Target, a response regulator receiver protein from Acidocella: MAESRPLVLVHSDEEPVGQALRFALALEGVEVGLCASGSALLARRDLSLAVCLVLRHAPPQLDGCALAALVRQAGVAARVLLLAPSLSPQMQAQARAAGVWLVLETPVQGDVLVETIVACVPGRRDYVESLKEQTG

Starting binder, a nanobody numbered sequentially along its chain: QVQLQESGGGLVQAGGSLRLSCAASGSLGIIASMGWYRQAPGKQRELVAAIFSSGIINYANSVKGRFTISRDNAANTVYLQMNSLKPEDTAVYYCNVLIFDSSDTLYTYWGQGTQVTVSS

Every structure here, and every verdict on whether binding strengthens, weakens or holds, comes from computation rather than measurement.

## Round 1: Ile56Leu

Binder Ile56, in CDR2, rests against target Leu47, Ser48 and Ala74. The predicted grip of the Ile56Leu variant tightens, making it the running best. Leucine keeps Ser48 and Ala74 but leaves Leu47. Its different branching may fit better, though the contacts do not explain the gain.

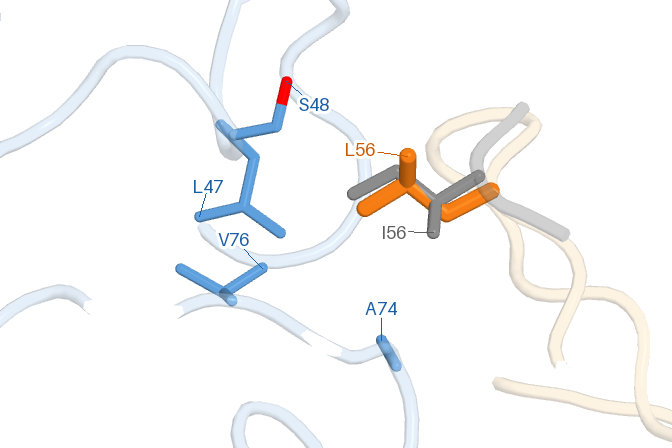
Ile56Leu beside target Leu47, Ser48 and Ala74, with the old side chain gray, the new one orange and target residues blue. Only one of the repeated predictions is pictured each time, with dashes for its possible hydrogen bonds; the description keeps to bonds found in a majority of the models.

## Round 2: Ser53Met

Binder Ser53, also in CDR2, touches target Ala43. Predicted affinity is greatly diminished versus the running best, and the mutation is dropped. No reliable bound structure emerges, perhaps because methionine is too long to sit this close to the helix.

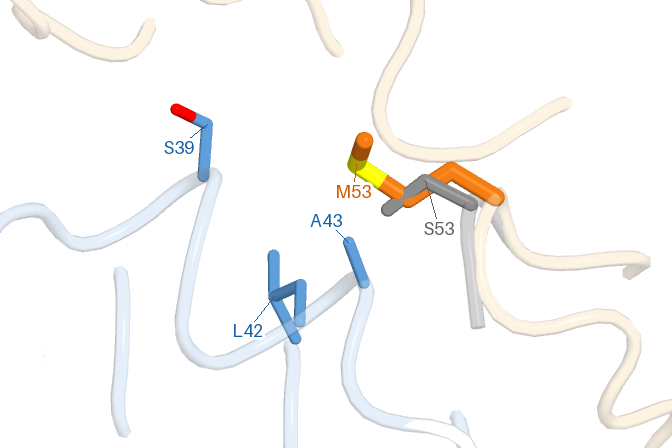
Ser53Met near target Ser39, Leu42 and Ala43.

## Round 3: Asp104Thr

In CDR3, binder Asp104 lies against target Ser37 and Leu62, hydrogen bonding to Ser39 and to the backbone of Gly38 and Ser39. Next to the running best, the Asp104Thr variant is predicted to bind far worse, and is discarded. Its placement is uncertain. Aspartate suits the exposed backbone NH groups at the start of a helix, which branched threonine may struggle to reach.

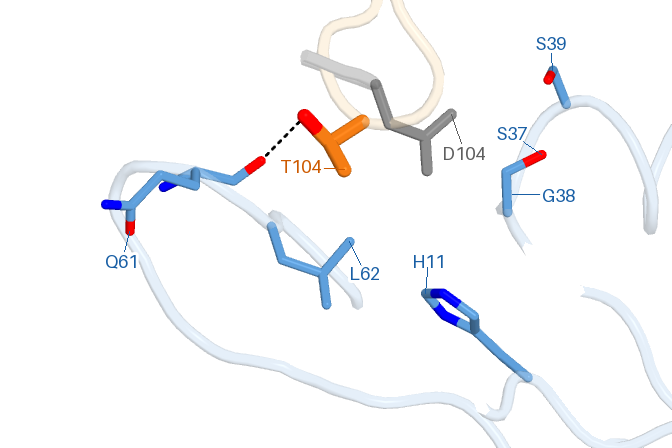
Asp104Thr near target Ser37, Gly38, Ser39 and Leu62.

## Round 4: Leu106Glu

Binder Leu106, in CDR3, leans on target Leu70. With Leu106Glu introduced, computed affinity falls sharply, so leucine stays. The model cannot settle on a complex, plausibly because burying a charge against a nonpolar side chain is costly.

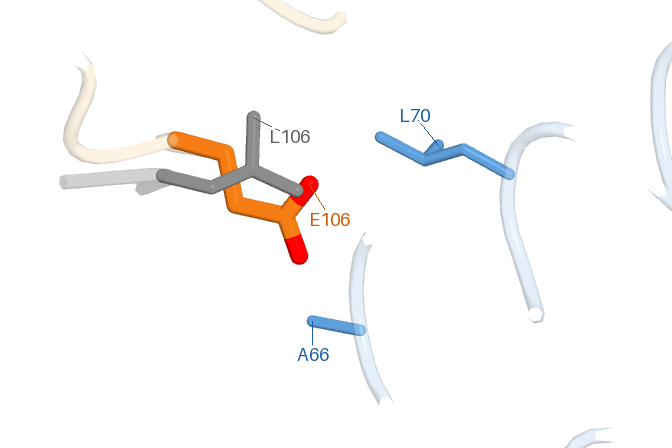
Leu106Glu near target Ala66 and Leu70.

## Round 5: Asp104Gly

This mutation removes the binder side chain that meets target Ser37, Gly38, Ser39 and Leu62. Given Asp104Gly, the model expects much weaker binding, and aspartate stays. No convincing pose is found. Glycine offers no side-chain hydrogen bonds and may also loosen the loop.

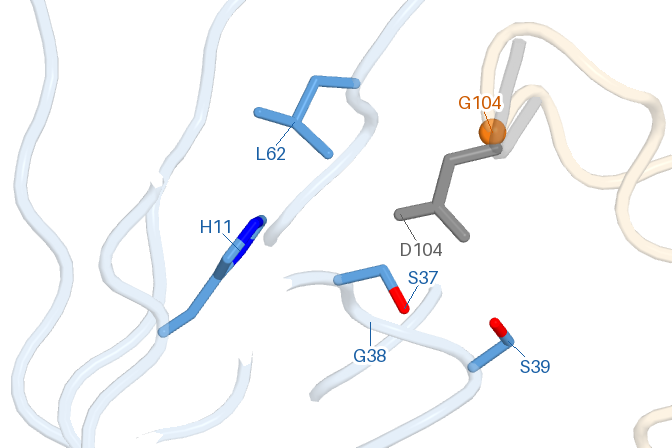
Asp104Gly near target Ser37, Gly38, Ser39 and Leu62.

## Round 6: Ser54Asn

Binder Ser54, in CDR2, touches target Leu47 and hydrogen bonds through its backbone to Leu42 and Arg45. Given Ser54Asn, predicted binding rises, and the variant becomes the running best. Asparagine keeps the Arg45 bond and trades the Leu42 and Leu47 contacts for packing on Ala43 and a bond to the Arg44 backbone. Its amide probably suits the exposed backbone where the helix ends.

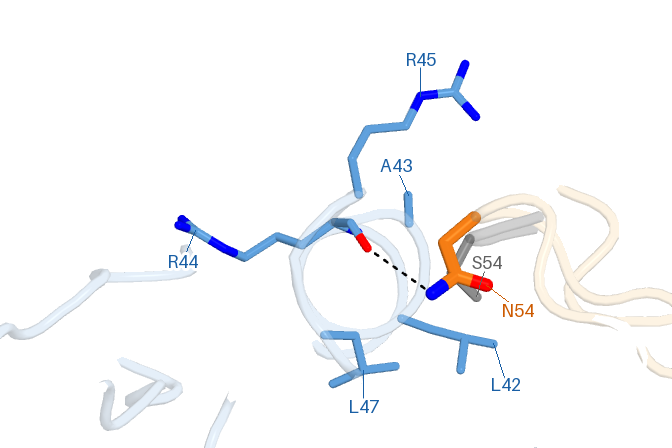
Ser54Asn among target Leu42, Ala43, Arg44, Arg45 and Leu47.

## Round 7: Asn54Asp and Asp104Asn

Binder Asn54 meets target Ala43, Arg44 and Arg45, while binder Asp104 meets Ser37, Gly38, Ser39 and Leu62. The predicted grip of this variant loosens greatly, and neither mutation is kept. There is no trustworthy complex to inspect. Both swaps preserve shape but alter charge and hydrogen bond donors, and either could be responsible.

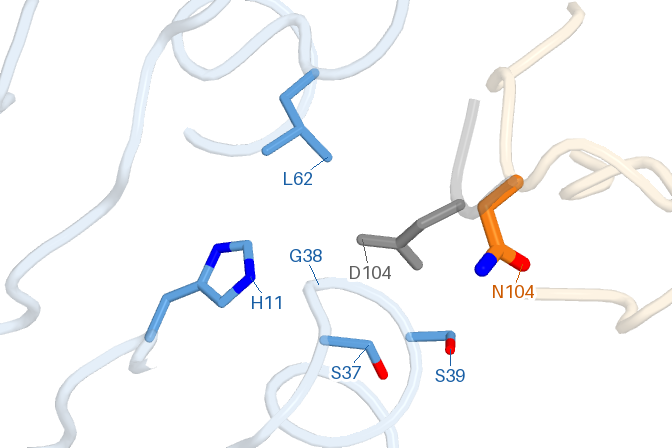
Asp104Asn, laid onto the earlier design's pose, near target Ser37, Gly38 and Ser39.

## Round 8: Thr105Arg

Binder Thr105, in CDR3, hydrogen bonds to the backbone of target Gln61. Predicted affinity with Thr105Arg is about level with the running best, which stays in place. Arginine only grazes Gln61, suggesting that the threonine bond contributes little.

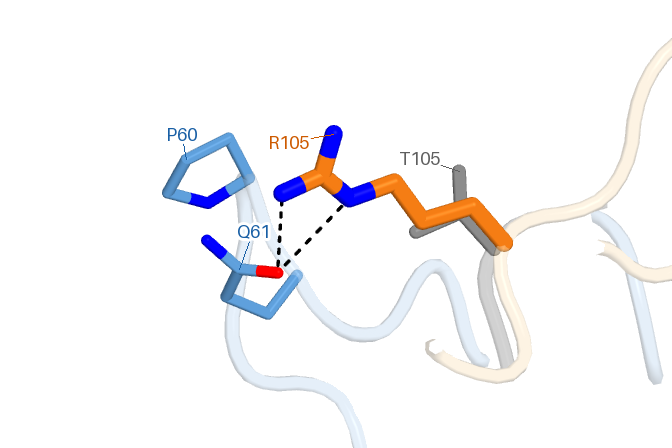
Thr105Arg beside target Pro60 and Gln61.

## Round 9: Ala32Pro

Binder Ala32, in CDR1, makes only faint contact with target Leu42 and Leu70. Next to the running best, the Ala32Pro variant is expected to bind much worse, and is set aside. No dependable pose results. Proline restricts the backbone, which this version of the binder may not accommodate.

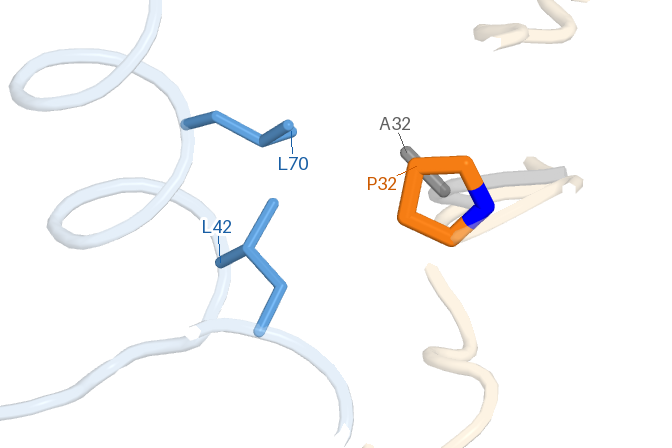
Ala32Pro near target Leu42 and Leu70.

## Round 10: Leu98Ser and Thr105Arg

In CDR3, binder Leu98 contacts target Leu70, and binder Thr105 bonds to the Gln61 backbone. With both mutations introduced, computed affinity rises, giving a new running best. Ser98 still touches Leu70, and Arg105 bonds to the Pro60 backbone. Since Thr105Arg alone was neutral, the gain likely comes from Leu98Ser or the pairing. The smaller residue may let the loop settle differently.

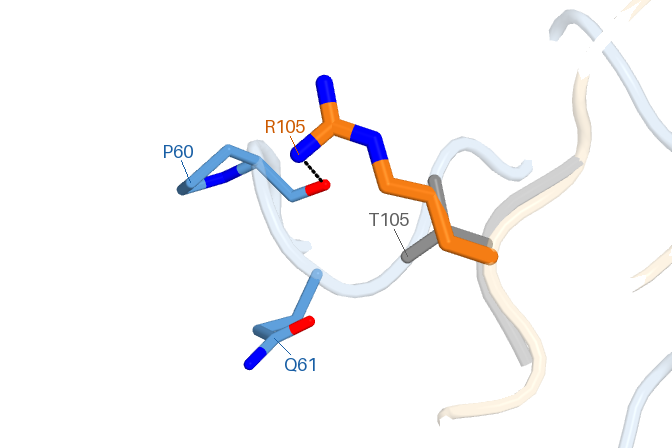
Thr105Arg beside target Pro60 and Gln61.

## Round 11: Ala32Pro and Asp104Gln

Binder Ala32 brushes target Leu42 and Leu70, while binder Asp104 touches Ser37 and bonds to Gly38 and Ser39. Given this pair, the model expects improved binding, and both join the running best. Pro32 now packs against Leu42. Gln104 gives up Gly38 but keeps Ser37 and the Ser39 bonds, so a negative charge appears dispensable here. Binder Ser33 and Leu47 also gain contact with target Gln73.

Proline was harmful in round 9, so its effect seems to depend on Gln104, the round 10 mutations, or both. Neither new residue can be credited alone.

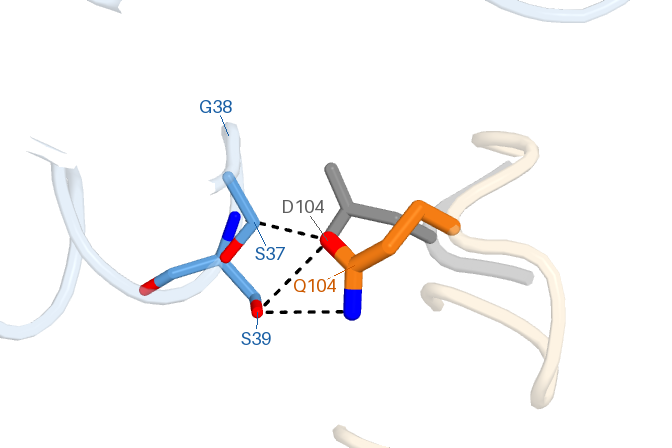
Asp104Gln beside target Ser37, Gly38 and Ser39.

## Round 12: Asn58His and Arg105Trp

Binder Asn58, in CDR2, bonds to the backbone of target Gln73 and touches Ala74 and Gly75; binder Arg105 lies against Gln61. Given these mutations, predicted binding drops steeply, and both are rejected. His58 keeps the packing but loses the hydrogen bond, while Trp105 covers Pro60 and Gln61. The missing bond is a plausible cause, though tryptophan's bulk may contribute.

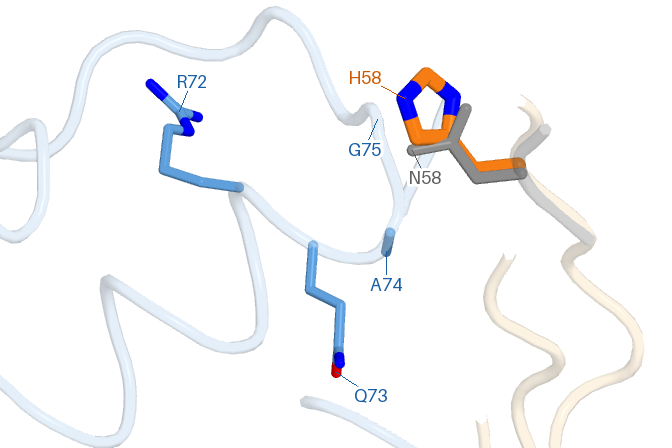
Asn58His beside target Gln73, Ala74 and Gly75.

## Round 13: Asn58Met and Arg105Thr

The same binder residues change, Asn58 at target Gln73, Ala74 and Gly75, and Arg105 at Gln61. The modelled grip loosens markedly, and the running best stands. Met58 packs without bonding to Gln73, and Thr105 hardly reaches Pro60 and Gln61. Binder Ser33 and Asn96 also lose their bonds to Gln73, and binder Asn54 its bond to Leu42. Threonine served at 105 earlier, so suspicion falls on position 58, without proof.

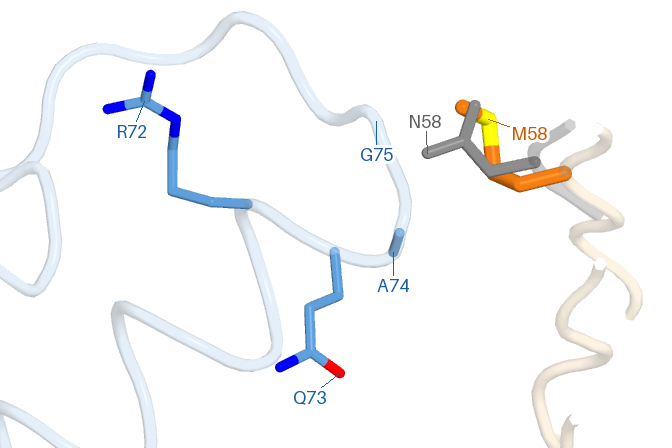
Asn58Met beside target Gln73, Ala74 and Gly75.

## Round 14: Asn96Lys and Leu106Gln

In CDR3, binder Asn96 hydrogen bonds to target Gln73, and binder Leu106 sits against Ala66 and Leu70. Predicted affinity is far below the running best, so neither mutation is carried forward. Lys96 scarcely meets Gln73, which also loses binder framework residues Tyr37 and Leu47. Gln106 keeps the packing and adds bonds to the Ala66 and Leu67 backbone. These may not repay a disrupted Gln73 network or added polarity beside Leu70.

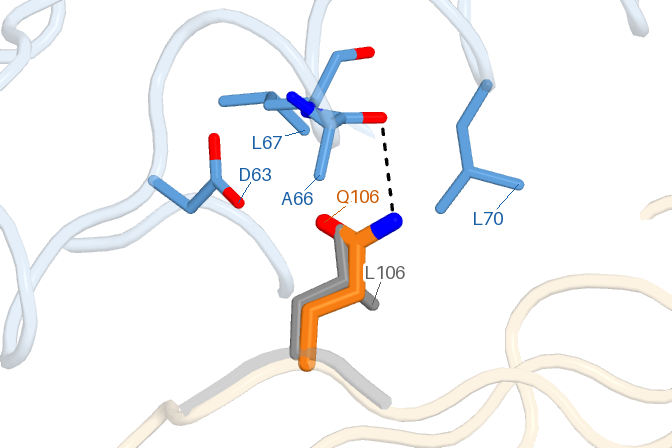
Leu106Gln beside target Ala66, Leu67 and Leu70.

## Round 15: Ala50Leu and Arg105Leu

Binder Ala50, in CDR2, touches target Gln73, and binder Arg105 touches Gln61. Next to the running best, this variant is predicted to bind far worse, and is not kept. Both leucines retain those contacts, but binder Ser33 and Leu47 lose Gln73, and binder Asn58 loses Gly75. Leu50 may crowd the site, though its effect is not isolated.

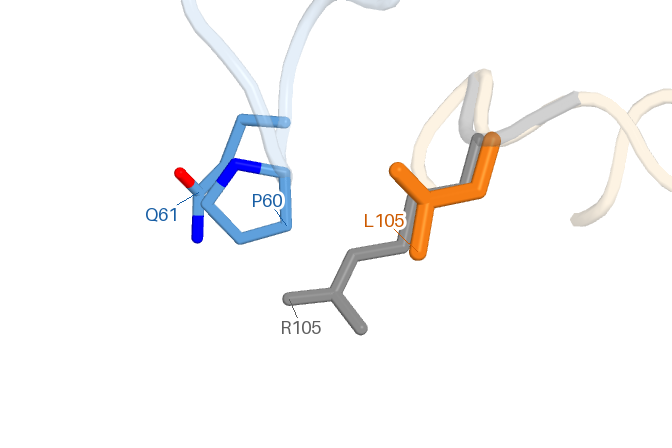
Arg105Leu beside target Pro60 and Gln61.

## The final design

The best design comes from round 11 and carries Ala32Pro, Ser54Asn, Ile56Leu, Leu98Ser, Asp104Gln and Thr105Arg. It is predicted to bind far better than the starting nanobody, with a confidently modelled interface.

Final sequence: QVQLQESGGGLVQAGGSLRLSCAASGSLGIIPSMGWYRQAPGKQRELVAAIFSNGLINYANSVKGRFTISRDNAANTVYLQMNSLKPEDTAVYYCNVSIFDSSQRLYTYWGQGTQVTVSS

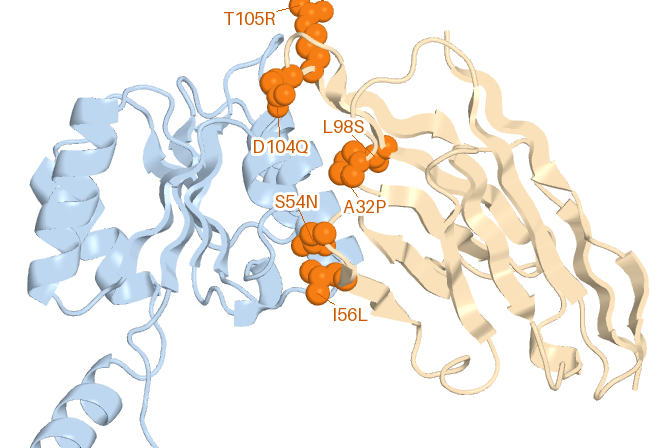
The final complex, with the target pale blue, the binder pale orange and the side chains that differ from the start as orange spheres.

## What the target wants

The predictions favor a close-fitting network around target Gln73: hydrogen bonds from binder Ser33, Tyr37, Asn58 and Asn96, with packing from Leu47, Ala50 and Phe52. Every variant that enlarged position 50, 58 or 96 fared much worse, although each carried a second mutation.

They also favor polar groups at both ends of the target helix running from Gly38 to Ala43. Its start suits aspartate or, in the final setting, glutamine at binder 104, but not threonine or glycine. Its end suits asparagine at 54, beside a small residue at 53.

Nonpolar contact comes from binder Phe100 and Pro32 on target Leu42, Phe52 and Leu106 on Leu70, and Leu56 on Leu47 and Ser48. The predictions discourage negative charge at 106, accept a small serine at 98, and allow threonine or arginine at 105. Proline at 32 is favored only together with the later CDR3 mutations.